Swapping side chains on a minibinder for a bacterial HIT domain-containing protein

The target is a bacterial HIT domain-containing protein, with the sequence: MNTKTVFQQIINKEIPSNIIYEDQLCIIIEDISPQAPIHYLAIPKKMIKGISDLNDNEDKDILGHMMISIKNQMTKMNINDYRLVINNGSEAGQTVFHLHIHILANRTLGWPPG

The starting binder, an 86-residue miniprotein: HKSRRELRREIKSAAAQLRMTYKLAARASGLDPSDFDDFALTLGGVENAYANAKARIDPKVFKRIEKPIRELFDLLLELIAELEAQ

Predicted structure:
């Protein structure tokens, strides 16, 4: 059974979400279970299951674009201190197998992570 | 034919996505997403969460998301049954 991920359904507007930014390549949304006062998810519109599933020849531009989009949004919102997290694989905490970058801000973030 | 580890991974993923869907629909209905927290990963827990969501979420919002919910619900029950059969 090939079930669309919840992120595919948000991108397709089938499930409502609070959208922070959207263009032709990616979307940035609020996480519905936030772990910081600012907790966003940056998600490529192309279906990529995780960082380990990146295509060497096709996905560089999408990843670069997403990083720039995150930087631009953080600048626009005057957020100077933030952490980006990508979980790859279930043992690292990935539960939705559609690549997404967590953006955490507006609180002190501990070290080590996890 | 999936290993127990693979089944547990898929169950956790399907359950997380179902819960996210309920939370998003709850917020769209003006409800508190935190009232739609975890549910037991059993036939009864999955069914009770569905019934609760259907009863509480705005009918127009629920109708919009009913197909995604049904797909995740059916997948989750199938995976739980397969794990229990092992």
């Amino acid at each position: 059974m090939n079930t669309k991920t919840v992120f595919q359904q948000i991108i397709n507007k089938e499930i409502p979400s609070n959208i922070i930014y959207e263009d032709q390549l990616c979307i940035i949304i609020e996480d519905i279970s936030p772990q910081a006062p600012i907790h966003y998810l940056a998600i490529p519109k192309k279906m990529i299951k995780g960082i380990s599933d990146l295509n060497d020849n096709e996905d560089k531009d999408i990843l670069g674009h997403m990083m720039i989009s995150i930087k631009n949004q953080m600048t626009k919102m005057n957020i100077n201190d933030y952490r980006l997290v990508i979980n790859n694989g279930s043992e690292a905490g990935q539960t939705v197998f559609h690549l997404h970058i967590h953006i955490l801000a507006n609180r002190t973030l501990g070290w080590p992570p996890g | 034919h999936k290993s127990r580890r693979e089944l547990r991974r898929e169950i956790k993923s399907a359950a997380a996505q179902l819960r996210m869907t309920y939370k998003l629909a709850a917020r769209a209905s003006g409800l508190d997403p935190s009232d739609f927290d975890d549910f037991a990963l059993t036939l009864g827990g999955v069914e009770n969460a569905y019934a609760n969501a259907k009863a509480r979420i705005d009918p127009k919002v629920f109708k919009r998301i009913e197909k995604p919910i049904r797909e995740l619900f059916d997948l989750l029950l199938e995976l739980i049954a397969e794990l229990e059969a092992q």

All structures and outcomes here are computed rather than measured, with each effect drawn from comparing predictions of the interface.

Binder residue I65, in helix 3, rests against the target's I15. Which way does predicted affinity move with I65V?

Result: Upward, so the swap is kept. Valine still meets I15. It is one carbon smaller and may fit more comfortably, though the contacts do not explain the gain.

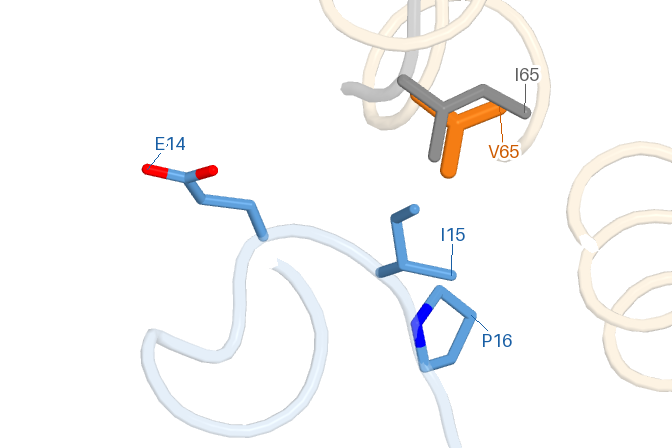
I65V beside target E14, I15 and P16, with the old side chain gray, the new one orange and the target's residues blue. These views use one predicted model apiece and draw its polar contacts as dashes; some don't hold up in repeat predictions, and the text doesn't count them.

In helix 1 of the binder, R9 lies against target S90 and F97. How does modelled binding shift, if at all, with R9N?

Result: It hardly shifts, and R9 stays. The shorter asparagine keeps S90 but loses F97, suggesting that arginine's contact with that ring is worth little.

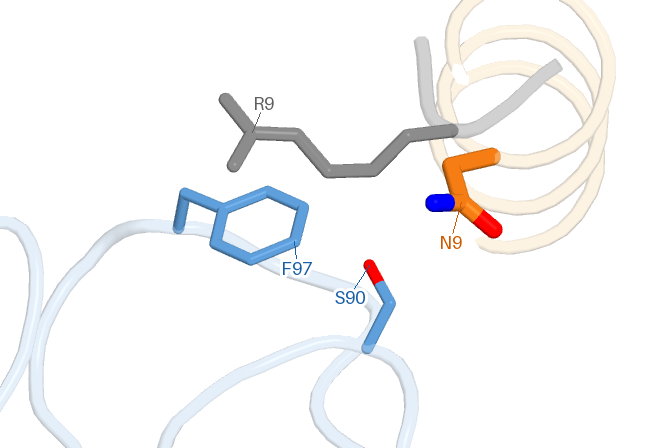
R9N with target S90 and F97.

The binder's Q17, in helix 1, hydrogen-bonds to the backbone of target V6 and nestles against V6 and V96. Farther along, R27 forms a salt bridge with target E30 and touches N18 and I32. In helix 3, R64 hydrogen-bonds to the target's K13 backbone and leans on P16. What do Q17W, R27L and R64V together do to predicted affinity?

Result: They lower it sharply and are dropped. The variant has no reliable placement on the target. Losing polar anchors could be responsible, as could crowding by the tryptophan, but no single swap can be blamed.

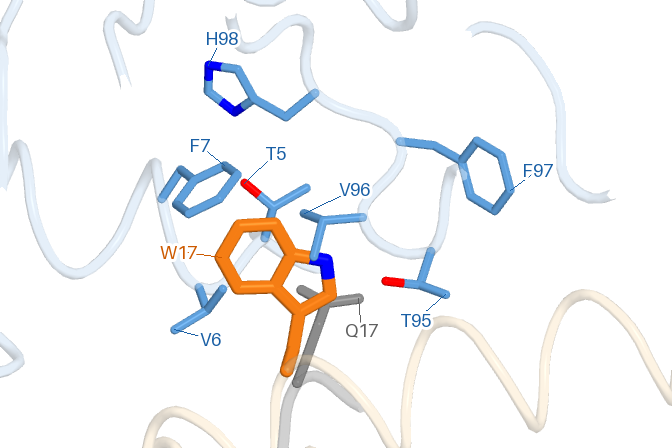
Q17W, with the variant laid onto the earlier design's pose, among target T5, V6, F7, T95, V96, F97 and H98.

K2 sits in a loop at the binder's start and has no lasting contact with the target. True or false: compared with the best design so far, K2L changes predicted binding very little?

Result: True, and the swap is not kept. Leucine finds no steady partner either, so the position appears to lie outside the interface.

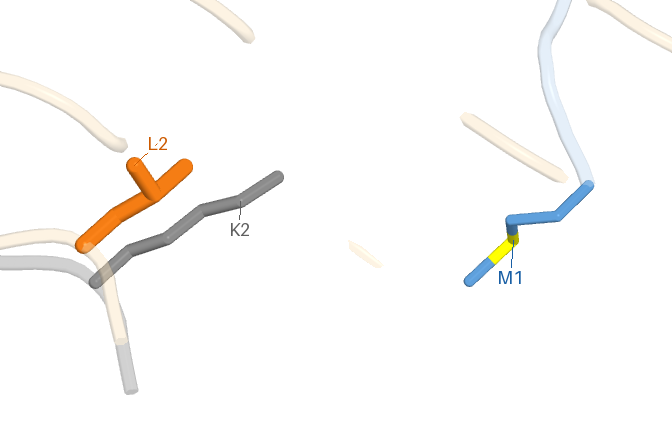
K2L with target M1.

Along binder helix 1, R9 touches target S90 and F97, K23 touches I32, and L24 sits among I10, I15, S17 and I32. Is the combination of R9K, K23Q and L24T likely to strengthen modelled binding?

Result: No, it is predicted to weaken it greatly, and is discarded. K9 keeps only S90, Q23 still meets I32, and T24 touches just I15 and P16. New contacts from binder R5 to target E91 (a salt bridge) and from binder M20 to target V6 do not compensate. Small, polar threonine is a plausible culprit in a patch rich in isoleucine, but it is not tested alone.

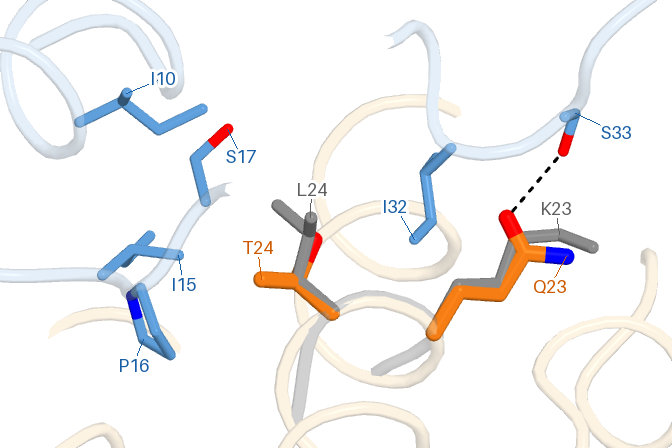
L24T and K23Q with target I10, I15, P16, S17, I32 and S33.

The binder's K12 and K23, in helix 1, touch target T95 and I32 respectively, while E71, in helix 3, only grazes target Q9. In which direction does computed affinity go with K12E, K23H and E71K?

Result: Steeply downward, so none is kept. E12 loses T95, H23 stays on I32, and K71 brushes M1 and T3. Binder M20 gains target V6 and R64 gains E14, but binder R27 and the loop residue P33 both leave I32, and R27 also leaves N18. The charge changes may shift the binder's seating, though their separate effects are unknown.

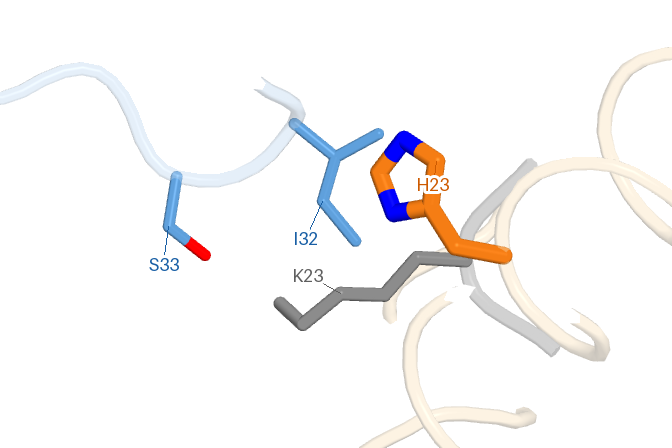
K23H with target I32 and S33.

Binder R64 hydrogen-bonds to the backbone of target K13 and rests on P16. Can you tell me how predicted binding shifts, if at all, with R64Y?

Result: It stays about level, and R64 remains. Tyrosine preserves both interactions and adds contact with E14, while binder K23 gains a hydrogen bond to target S33. A positive charge seems unnecessary at position 64.

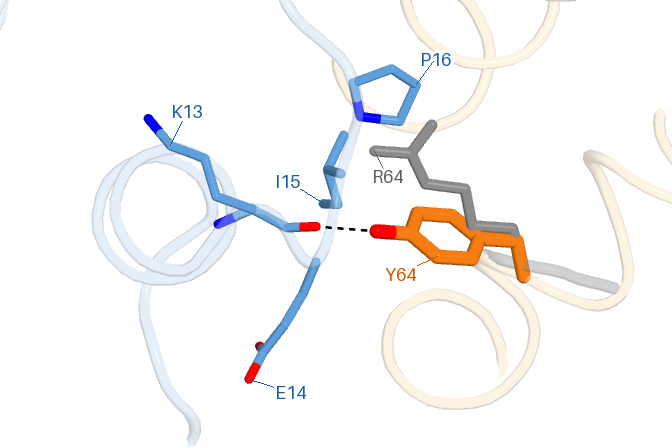
R64Y with target K13, E14, I15 and P16.

Binder R9 meets target S90 and F97, L24 meets I10, I15, S17 and I32, and L75, in helix 3, skims M1 and T3. What do R9I, L24F and L75N do to modelled affinity?

Result: They raise it, and all three are carried forward. I9 and F24 keep their predecessors' partners, and N75 lightly touches T3. Binder M20 gains target V6 and F7, and binder E71 hydrogen-bonds to target Q9. Phenylalanine may fill the hydrophobic patch more fully, and isoleucine may suit the F97 ring, but the credit belongs to the set.

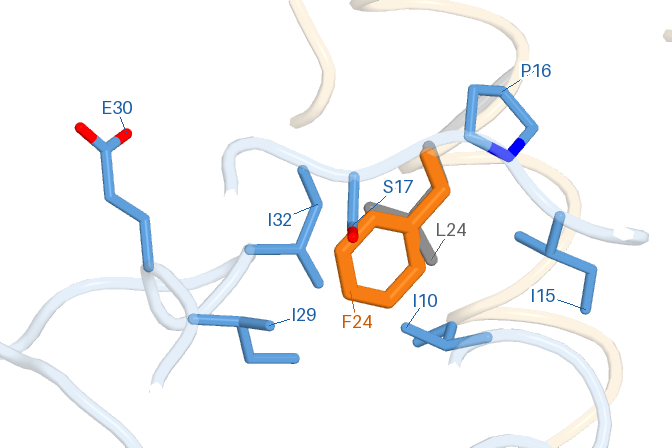
L24F with target I10, I15, P16, S17, I29, E30 and I32.

L72, in binder helix 3, makes only glancing contact with target T3, K4 and Q9. True or false: L72H makes very little difference to predicted binding?

Result: False; predicted binding improves, and H72 joins the best design so far. Histidine lies against Q9 and hydrogen-bonds to it, which leucine's side chain cannot do, and this probably explains the gain. Binder K12 also touches target T95, while binder E71 ends up near the similarly negative target E14.

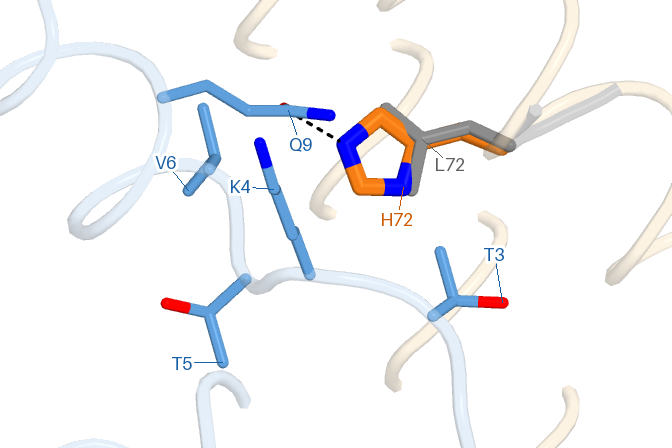
L72H with target T3, K4, T5, V6 and Q9.

Binder E71 now hydrogen-bonds to target Q9 while sitting close to the like charge of E14. Is E71Y likely to strengthen computed binding?

Result: No, it is probably neutral, so E71 stays. Tyrosine instead rests on T3 and K4 and hydrogen-bonds to the K4 backbone, while binder K12 loses target T95. The new contacts and relief from repulsion may simply balance what is lost.

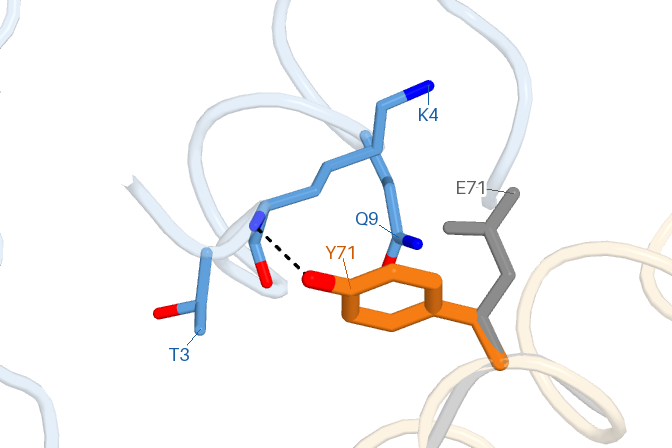
E71Y with target T3, K4 and Q9.

E10, in binder helix 1, has no regular partner on the target. Which way does predicted affinity move with E10D?

Result: Nowhere to speak of, and the swap is left out. Aspartate carries the same charge on a shorter side chain and likewise makes no lasting contact.

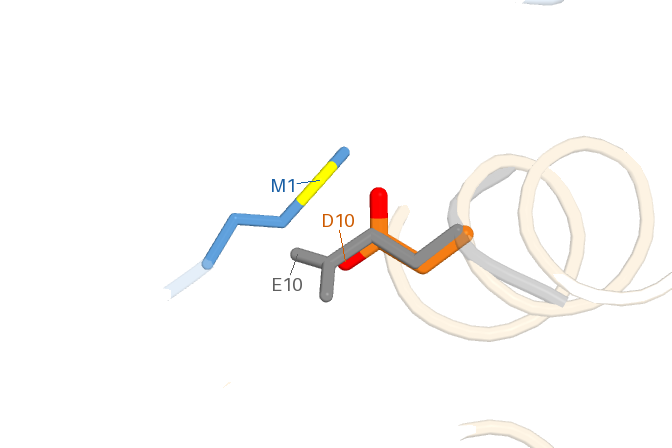
E10D with target M1.

E10R reverses the charge at that same unengaged binder position. How does modelled binding shift, if at all?

Result: It doesn't shift appreciably, and E10 remains. Even the long arginine finds no steady partner, so charge here seems to matter little.

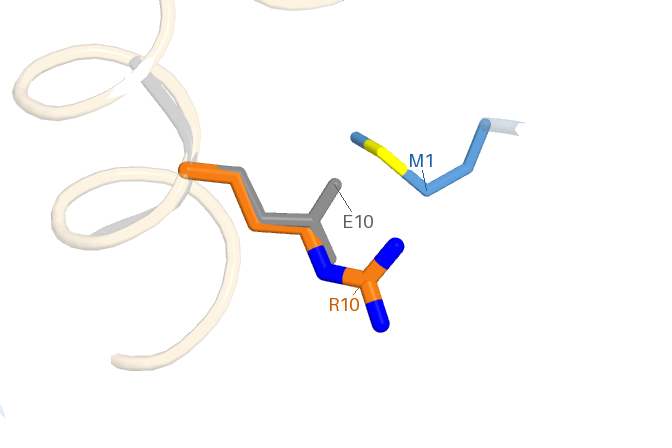
E10R with target M1.

In binder helix 1, R5 grazes target S90 and E91, Q17 bonds to the V6 backbone while touching V6 and V96, and R27 pairs with E30 while touching N18 and I32. What do R5Y, Q17T and R27K do to predicted affinity?

Result: They lower it a great deal and are set aside. Y5 hydrogen-bonds to E91, and K27 keeps E30 and I32 but not N18. T17 loses the backbone bond and scarcely reaches V6 and V96. In helix 3, V65 regains a contact with target I15 that had faded, E71 moves away from target E14, and H72 no longer lies snugly on target Q9. The shortened residue 17 is a likely cause, though it is not isolated.

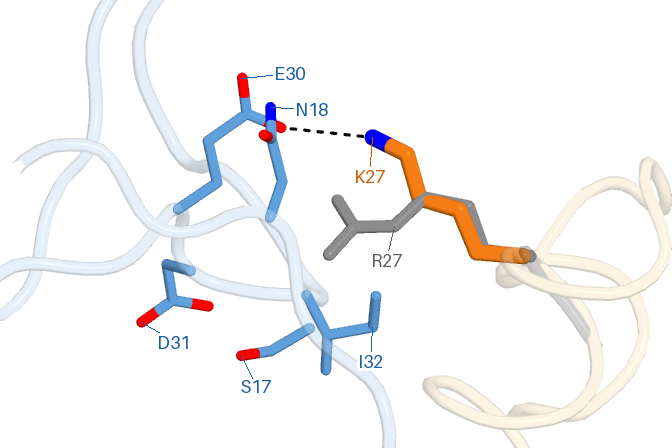
R27K with target S17, N18, E30, D31 and I32.

Binder T21, in helix 1, touches target I15. In helix 3, R64 bonds to the target's K13 backbone and meets P16, and P68 rests on Q9 and I15. True or false: T21V, R64K and P68A together change computed binding very little?

Result: True, and none is adopted. V21 and A68 keep the old partners, whereas K64 loses the hydrogen bond and only brushes K13 and E14. Binder V65 again meets target I15, and binder E71 leaves target E14. The bond from position 64 looks dispensable, unless the other changes mask its loss.

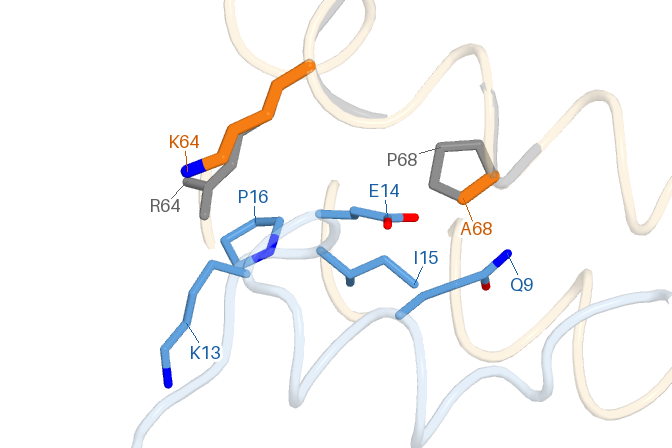
P68A and R64K with target Q9, K13, E14, I15 and P16.

Binder K23 lies against target I32. Is K23R likely to strengthen predicted binding?

Result: No, it is probably neutral, and K23 stays. Arginine keeps I32 and adds a hydrogen bond to S33, which may gain little if water serves that serine equally well.

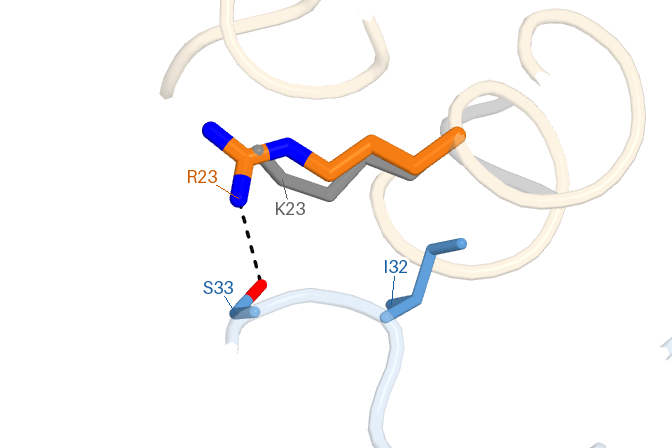
K23R with target I32 and S33.

Binder E10 still makes no sustained contact with the target. Where does modelled affinity go with E10F?

Result: It stays roughly put, so the swap is not taken. The ring finds no steady partner, while binder K23 gains a hydrogen bond to target S33 and K12 loses T95. Like the charged residues tried here, it is probably too poorly placed to contribute.

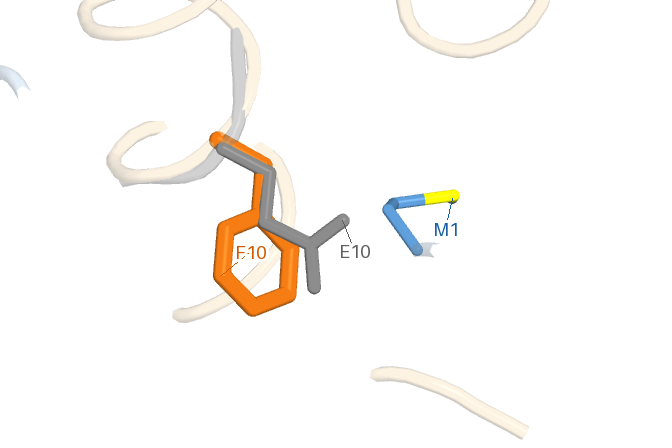
E10F with target M1.

Binder R27 forms a salt bridge with target E30 and touches N18 and I32. How does predicted binding shift, if at all, with R27K alone?

Result: It barely shifts, and R27 remains. Lysine keeps the salt bridge and I32 while giving up N18, so either positive side chain seems to serve. This points to R5Y, Q17T or their combined effect as the source of the large loss in the earlier round containing R27K.

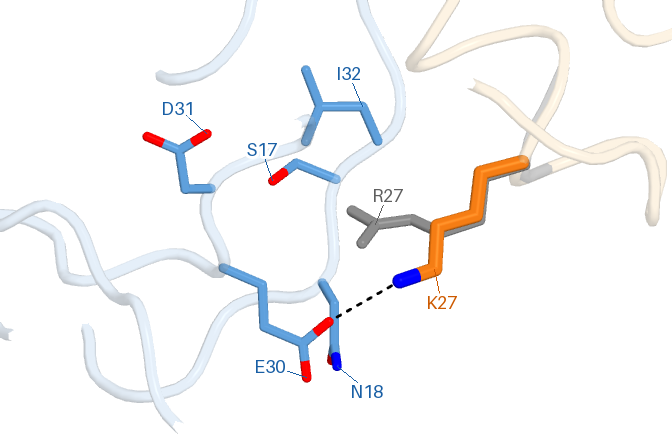
R27K with target S17, N18, E30, D31 and I32.

The best design overall carries R9I, L24F, I65V, L72H and L75N. It is predicted to bind far better than the starting design, with a confidently modelled interface. Its sequence is: HKSRRELRIEIKSAAAQLRMTYKFAARASGLDPSDFDDFALTLGGVENAYANAKARIDPKVFKRVEKPIREHFDNLLELIAELEAQ

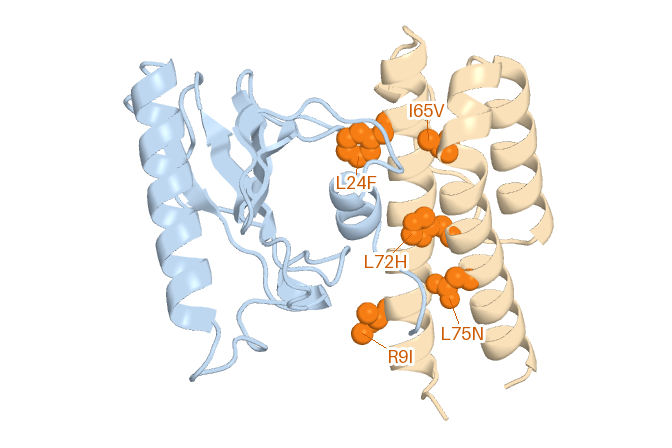
The whole final complex, with the target pale blue, the binder pale orange and the side chains that differ from the start as orange spheres.

What does this target want from a binder? The predictions favor hydrophobic side chains along helix 1: F24 among target I10, I15, S17 and I32, M20 against V6, F7 and V96, and I9 by F97, although F24 and I9 are only tested as part of a group. Polar anchors accompany them, with binder S13 and Q17 bonding to the backbone of target T95 and V6, and arginine or lysine at 27 pairing with target E30. In helix 3, the swaps that help on their own are the smaller valine at 65 and histidine at 72, which hydrogen-bonds to target Q9.

Binder positions 2 and 10 appear to offer little, and tyrosine at 64 or 71 and arginine at 23 are tolerated without benefit. The predictions argue against replacing Q17 with tryptophan or threonine, putting a small polar residue at 24, removing the charge at 27, or reversing the charges at 12 and 71 together. Each of those warnings comes from a round with several swaps, so the individual causes remain inferences.